# Antibody replacements against a Brevibacillus DUF3906 family protein

The target is a DUF3906 family protein from Brevibacillus: MFLYKVEIVTVENESFAAIVLAESDEKAFSYAESQFRRQLLTPPAIKEISVVEKKYVEKGKGYILETR

We start from this antibody Fv, its heavy (H:) and light (L:) chains each numbered sequentially: VH: QVQLVQSGAEVKKPGASVKVSCKASGYTFTAYAIHWVRQAPGQGLEWMGTIFVSSGSTNYAQKFQGRVSMTRDTSTSTVYMELSSLRYEDTAVYYCARNLPVRRGNKLVLLINVLAYWGQGTLVTVSS VL: QSVLTQPASVSGSPGQSITISCTGTSSDIGRYDSVSWYQQHPGKAPKLMIYEVSKRASGVSSRFSGSKSGNTASLTISGLQAEDEADYYCFSETSGGINVFGGGTKLTVL

The predicted pose of the binder on its target:
């Protein structure tokens, strides 16, 4: 089990970060795409999904995300 | 091995519907998108739309809005494309295609709009 | 509807280099570095040759290369061989989230 940081880029060149728990890179793509669709009101079309980083699930593991 | 195996040829009358299947194997089905592309006899390739298998979310070319429905069944690893109100000009070979994962350095990147693996095609003939 | 413009046909002799153009607009080719190229032999499914303008797909000969300038993408085939005789299609993302193919180019090897 891994803690994934996934980047989703839309056809309008908007960038989103998704944090998901997944067993593999392929599952991370699946979960990130599903969460993107569930959590956005009118989600734009995706052109690219990237695994940016993954870590084994352990206490104290996490990601720092820059916000604007 | 990534494989996409499509259903057999069909003959339909104008006004009918057709549902073409595309069975996937050799990869995690829900991790990818499937595109549908058609080719009329002697003509070029025409993009019809995309389905994201995990969510079932679709994006259709405007030309097919209202006539096309793309669905999936994760229990059989199969996507479907249904085209309704068939016309003579819908006679074509219909392809499914899966998108491409690539490596950029140590990062795995899923390119949604790159059609890397193709089914064998399904001929749909619309005649009276 | 956007359509990418390709020449209907090109020809070359074995060993020559040829280039196939794909002209779009600032809303597709000019906006995105997403152009891919597909080869199709008669009766067969298309095969991915080039993606992201210039990157070769796995197993594709280094004789195939891609580029773009402004609103025009190009596929170049060097050292032309008989098996290169096929139809070639460009493909691009567009603004608004739909994708488009070019009209296709028949390559004849003389």
């Amino acid at each position: 089990m891994f803690l994934y940081k996934v980047e989703i880029v839309t056809v309008e060149n908007e960038s989103f970060a998704a944090i998901v728990l997944a067993e593999s890179d392929e599952k991370a793509f699946s979960y990130a795409e599903s969460q993107f669709r569930r959590q956005l009101l009118t989600p734009p079309a995706i052109k690219e999904i990237s695994v940016v980083e993954k870590k084994y699930v352990e206490k104290g593991k996490g990601y720092i995300l820059e916000t604007r | 091995q990534v494989q996409l195996v499509q259903s057999g040829a069909e003959v339909k009358k104008p006004g009918a519907s057709v549902k073409v299947s595309c069975k996937a194997s050799g990869y995690t089905f829900t991790a990818y998108a499937i595109h549908w592309v058609r080719q009329a006899p002697g003509q070029g390739l025409e993009w019809m739309g995309t389905i994201f298998v995990s969510s079932g979310s679709t994006n259709y070319a405007q030309k097919f809005q209202g006539r096309v429905s793309m669905t999936r069944d994760t229990s059989t690893s199969t996507v479907y494309m249904e085209l309704s109100s068939l016309r003579y000009e819908d006679t074509a070979v219909y392809y499914c295609a899966r998108n491409l994962p690539v490596r950029r350095g140590n990062k795995l990147v899923l390119l949604i709009n790159v059609l890397a693996y193709w089914g064998q095609g399904t001929l749909v003939t619309v005649s009276s | 509807q956007s359509v990418l413009t390709q020449p209907a046909s090109v020809s070359g002799s074995p060993g020559q280099s040829i280039t196939i153009s794909c002209t779009g607009t600032s809303s597709d080719i000019g906006r995105y570095d997403s152009v891919s190229w597909y080869q199709q032999h008669p009766g067969k499914a298309p095969k991915l040759m080039i993606y992201e303008v210039s990157k070769r797909a796995s197993g594709v000969s280094s004789r195939f290369s891609g580029s773009k300038s402004g609103n025009t993408a190009s596929l170049t085939i060097s050292g032309l061989q008989a098996e290169d005789e096929a139809d070639y299609y460009c493909f691009s993302e567009t603004s608004g989230g739909i994708n488009v193919f070019g009209g296709g180019t028949k390559l004849t090897v003389l």

Every structure and every change in binding here comes from computation, with nothing measured.

1. We begin with H:S54L, in CDR-H2, where the serine hydrogen-bonds to S30 and S34 on the target's helix. The predicted verdict is a greatly impaired binder, so the starting design remains our reference, the best so far. Leucine rests against target S30 and Y31, but its side chain cannot hydrogen-bond, which probably explains the loss.

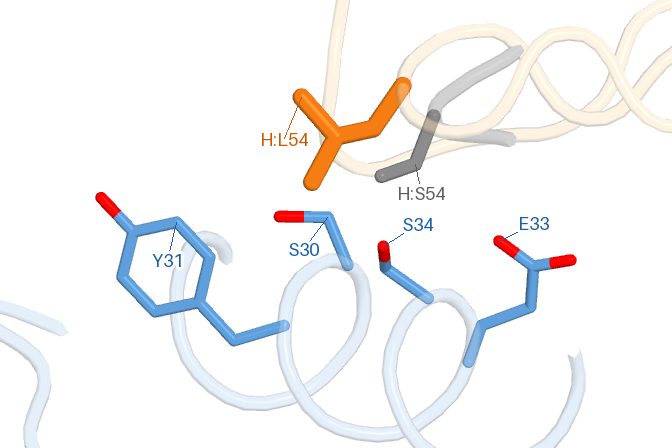
H:S54L near target S30, Y31, E33 and S34, with the old side chain gray, the new one orange and the target blue. Here and below, any dashes link polar atoms that lie close in one sampled model; the text follows the consensus of the predictions, so the two can differ.

2. Next door, H:S55H replaces a serine that hydrogen-bonds to target E33 and touches R37. With this replacement, binding is expected to weaken sharply. Histidine still meets R37 but gives up the E33 bonds, while H:S54 trades its bonds to target S30 for E33. The ring may be too bulky for this polar network.

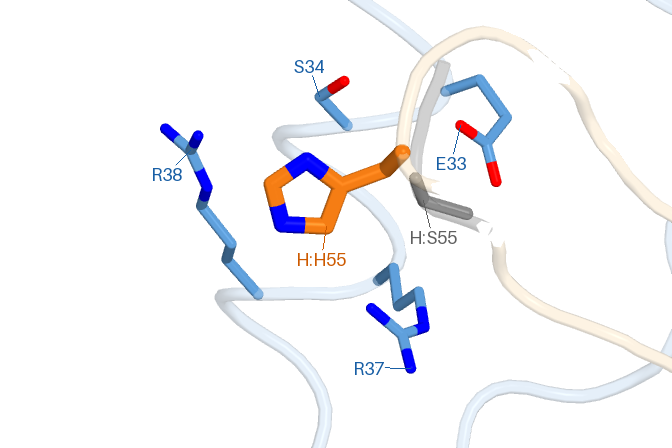
H:S55H with target E33, S34, R37 and R38.

3. In CDR-H3, H:L110Y changes a leucine that lies against target F29 and I49 and pairs with the I49 backbone. In prediction, this mutant looks like a far worse binder than the reference. No reliable bound arrangement emerges, so we can only suspect that tyrosine is too large.

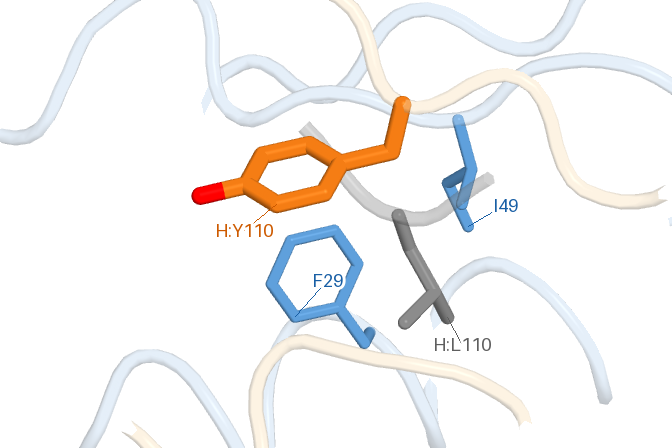
H:L110Y with target F29 and I49.

4. H:T30H takes us to CDR-H1, where threonine hydrogen-bonds to target S30. The computed verdict is an impaired binder. Histidine still bonds to S30 and reaches target K27, but H:F52, H:S54 and H:S55 all lose contacts. Accommodating the ring seems to disturb the neighboring loop.

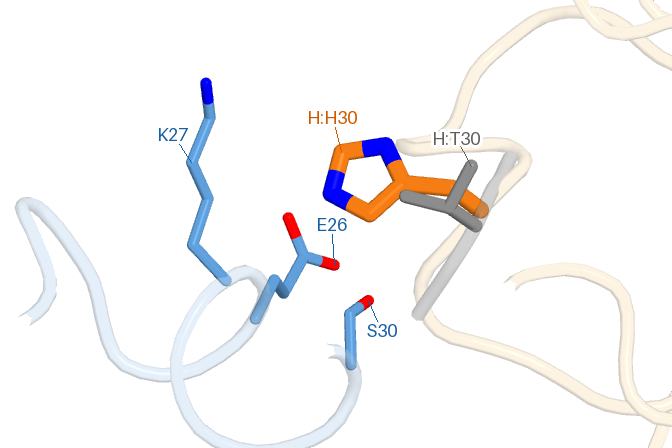
H:T30H beside target E26, K27 and S30.

5. H:L110I swaps the leucine touching target F29 and I49 for its isomer. Modelled binding weakens greatly. Isoleucine keeps the backbone pairing and the F29 contact but no longer nestles against I49. Hydrophobicity alone is apparently insufficient, and where the side chain branches seems to matter.

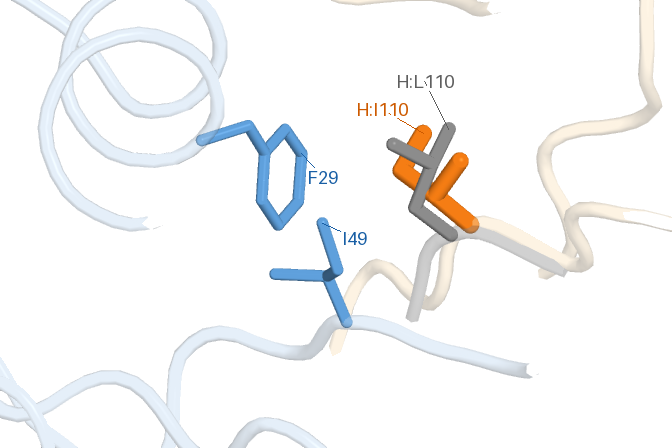
H:L110I beside target F29 and I49.

6. H:L110K puts a positive charge at that same contact with target F29 and I49. The mutant is predicted to bind worse than the reference. The antibody sits differently: lysine retains the backbone bond but forms a salt bridge with target E48 and touches S50. These polar contacts probably fail to repay the lost hydrophobic ones.

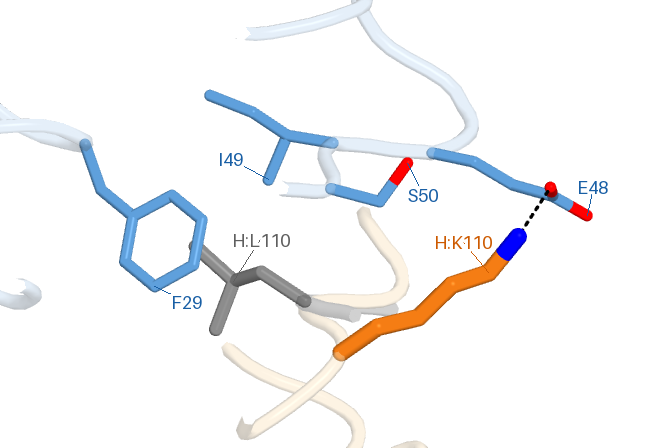
H:L110K among target F29, E48, I49 and S50.

7. H:Y27F removes the hydroxyl from a CDR-H1 tyrosine that only grazes target E26. The predicted verdict is a roughly equivalent binder, and we keep the reference. Phenylalanine makes no lasting target contact, so the hydroxyl appears dispensable.

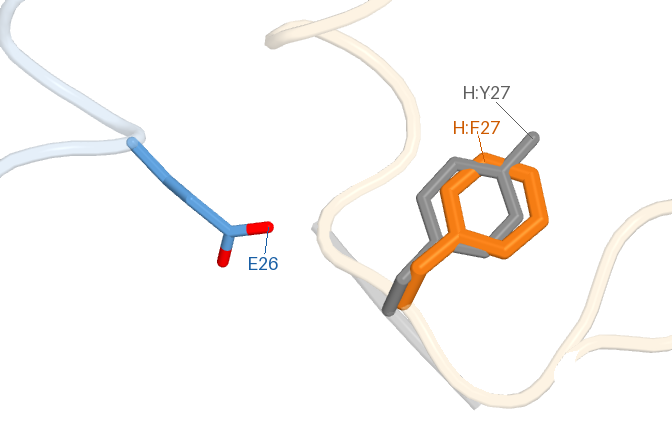
H:Y27F near target E26.

8. H:Y27I takes the whole ring from that tyrosine at the fringe of target E26. Binding is expected to fall steeply. Isoleucine has no stable contact with the target, and both H:T28 and H:Y32 lose their hydrogen bonds to E26. Since phenylalanine is tolerated, the ring likely braces CDR-H1 so that its neighbors can reach the helix.

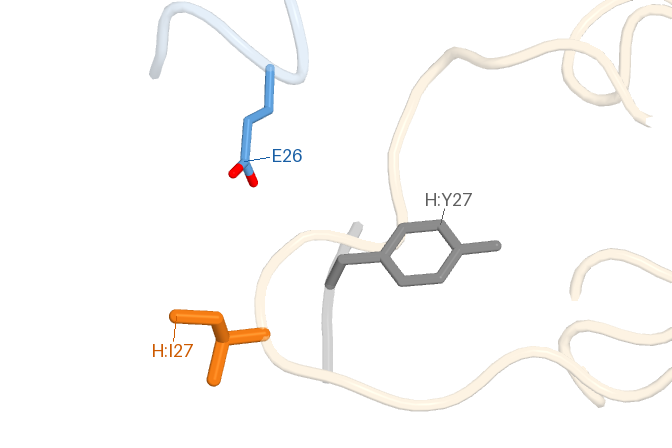
H:Y27I near target E26.

9. H:S55K places lysine where serine bonds to target E33 and leans on R37. The computed mutant looks like a much poorer binder than the reference, and its placement on the target is uncertain. A long, positive side chain may be crowded here, or repelled by R37, but we have no contacts to confirm either.

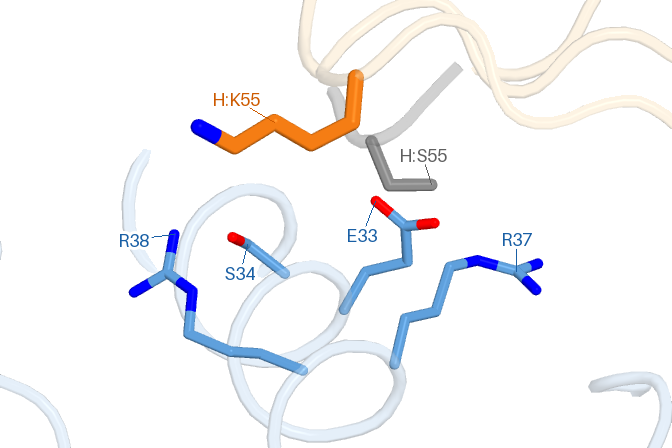
H:S55K with target E33, S34, R37 and R38.

10. H:V109T changes a CDR-H3 valine resting against target E48. The predicted verdict is an improved binder, which becomes the reference. Threonine preserves that contact and adds a hydrogen bond to target S50. Elsewhere, H:K107 gains a salt bridge to target E7, and the H:S55 backbone bonds to target R37. A valine-like shape bearing a hydroxyl seems to suit this polar face of the strand.

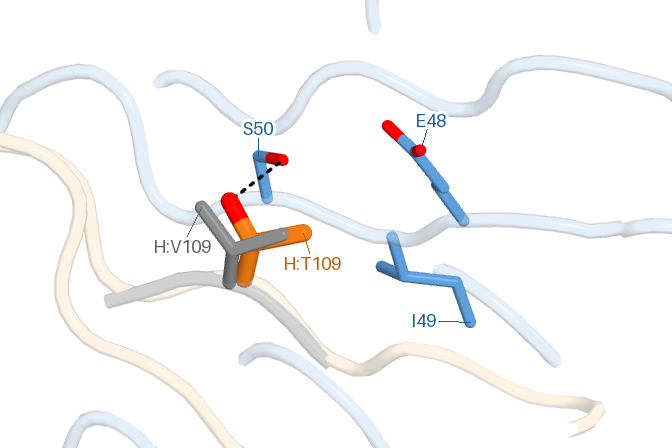
H:V109T alongside target E48, I49 and S50.

11. With H:T109 carried forward, H:I112E replaces an isoleucine that touches target I46, K47 and I49 and pairs with the K47 backbone. Modelled binding weakens. Glutamate keeps all but the I49 contact, yet forms no salt bridge with K47, and H:F52 parts from target I46. A charge is probably unwelcome beside these target isoleucines.

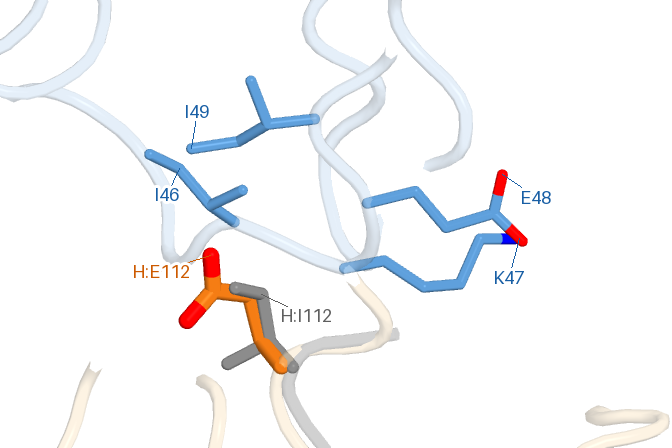
H:I112E alongside target I46, K47, E48 and I49.

12. H:L108D alters a CDR-H3 leucine that sits against target D25 and F29 and pairs with the V51 backbone. In prediction, it binds far worse than the reference. The antibody shifts, and aspartate finds no persistent partner on the target. Lost hydrophobic contact and repulsion from D25 are both plausible causes.

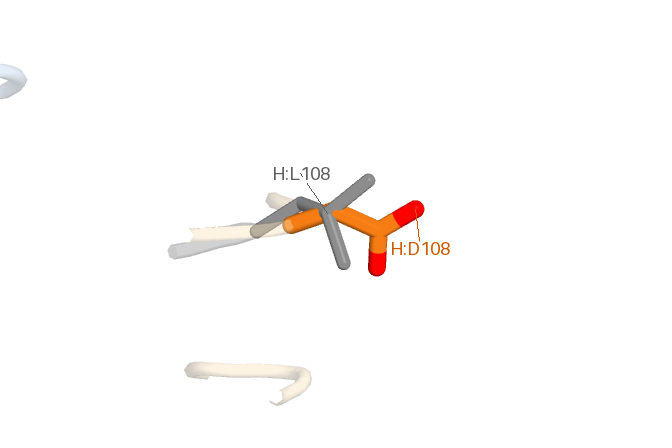
H:L108D with the old binder overlaid on the new pose, and no target residue near enough to draw.

13. H:S55L replaces the serine that now hydrogen-bonds to both target E33 and R37. The computed verdict is an impaired binder. Leucine touches target S34 and R37 without those bonds, and H:T30 loses its bond to target S30. Taken with histidine and lysine, this suggests a position that needs a small, polar residue.

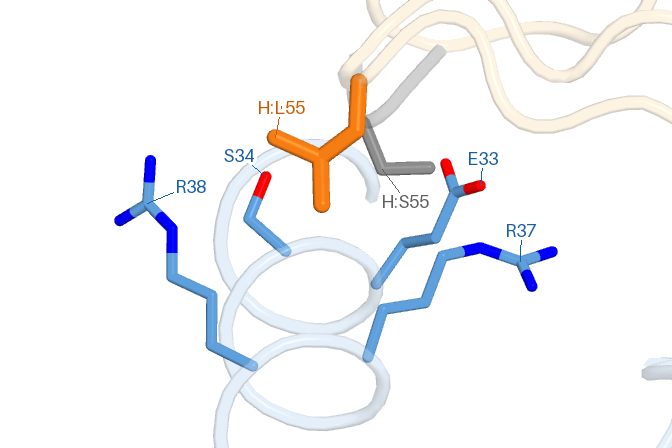
H:S55L with target E33, S34, R37 and R38.

14. H:S54N puts an amide where serine bonds to target S30 and S34. Binding is expected to stay about the same, and the reference stands. Asparagine bonds to the S30 backbone, S34 and target E33, while nearby hydrogen bonds rearrange. The contrast with leucine suggests that a larger residue is acceptable if it can still hydrogen-bond.

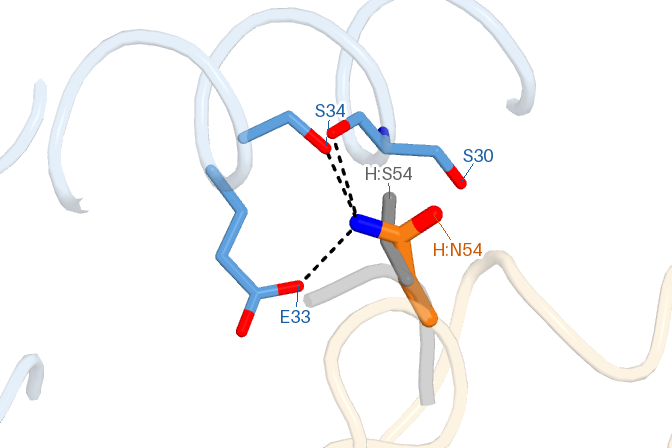
H:S54N beside target S30, E33 and S34.

15. In CDR-L1, L:R31G removes an arginine that forms a salt bridge with target E12. The modelled mutant looks neither better nor worse than the reference, so arginine stays. Glycine has no enduring target contact. Perhaps the bridge is exposed to water and worth little, though the contacts alone do not tell us.

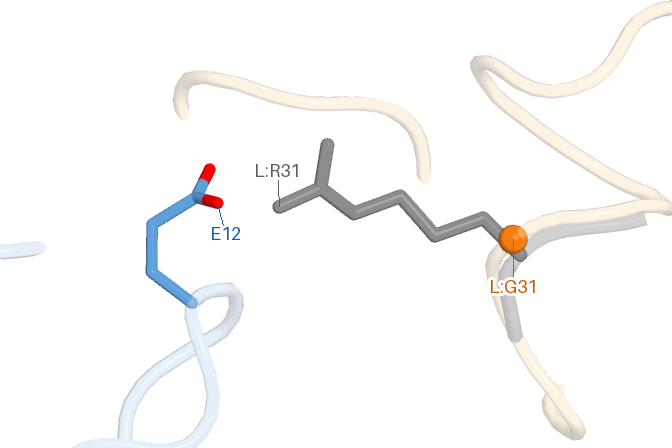
L:R31G near target E12.

16. H:L110F introduces an aromatic ring where the reference's leucine touches target F29 and pairs with the I49 backbone. The predicted verdict is a severely impaired binder. Both contacts survive, but H:T30 and H:S54 lose bonds to target S30, and H:Y32 no longer lies against target E26. The larger side chain may push the other loops away from the helix.

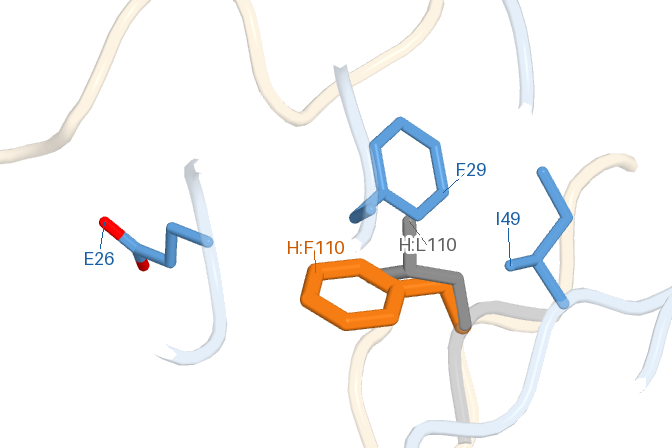
H:L110F with target E26, F29 and I49.

17. H:T30D puts an acid in place of the threonine bonded to target S30. Binding is expected to strengthen, and this mutant becomes the reference. Aspartate bonds to S30 through side chain and backbone and forms a salt bridge with target K27. Other contacts shift, with H:L110 settling against target I49 and H:F52 leaving target I46. Histidine also bonds to S30 here yet fares worse, so a compact negative charge beside K27 is the likely advantage.

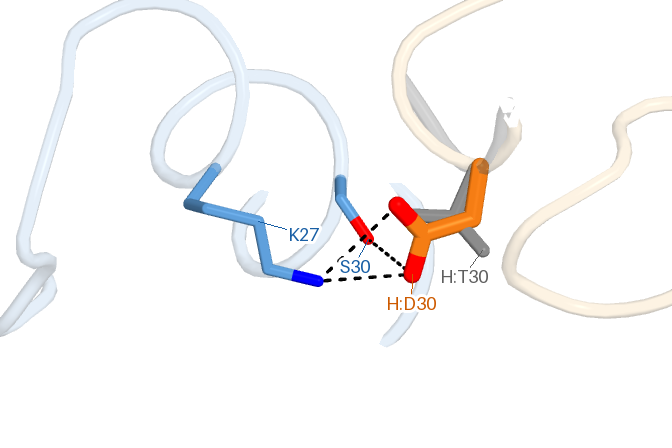
H:T30D beside target K27 and S30.

The best design overall carries H:T30D/H:V109T. Its interface is confidently modelled, and it is predicted to bind far better than the start: VH: QVQLVQSGAEVKKPGASVKVSCKASGYTFDAYAIHWVRQAPGQGLEWMGTIFVSSGSTNYAQKFQGRVSMTRDTSTSTVYMELSSLRYEDTAVYYCARNLPVRRGNKLTLLINVLAYWGQGTLVTVSS VL: QSVLTQPASVSGSPGQSITISCTGTSSDIGRYDSVSWYQQHPGKAPKLMIYEVSKRASGVSSRFSGSKSGNTASLTISGLQAEDEADYYCFSETSGGINVFGGGTKLTVL

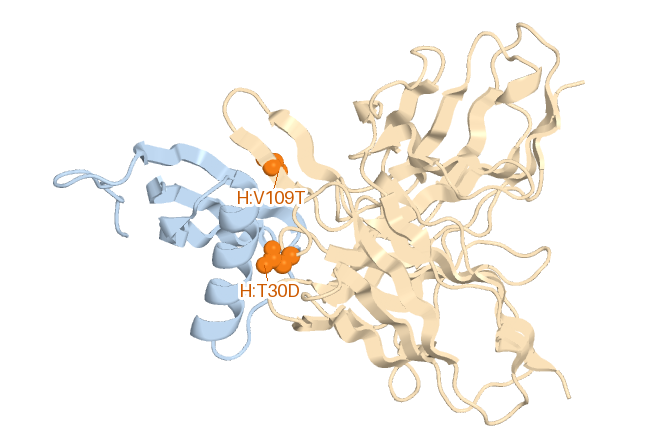
The final complex, with the target pale blue, the binder pale orange and the H:T30D/H:V109T side chains as orange spheres.

So what does this target want? The predictions favor a CDR-H3 that runs along the target's strand, with H:L108, H:L110 and H:I112 pairing with the backbone of target V51, I49 and K47. Their hydrophobic side chains cover target F29, I46 and I49, and leucine beats every alternative tried at H:110. Between them, H:109 does better with threonine, which reaches target S50.

Along the target's helix, the predictions favor polar partners: aspartate at H:30 for K27, serine or asparagine at H:54 for S30 and S34, and serine at H:55 for E33. An aromatic residue at H:27 appears to support H:T28 and H:Y32 against target E26, whereas the L:R31 salt bridge seems optional. The predictions argue against charges at the hydrophobic CDR-H3 positions, rings or altered branching at H:110, histidine at H:30, leucine at H:54, bulk at H:55 and loss of the ring at H:27.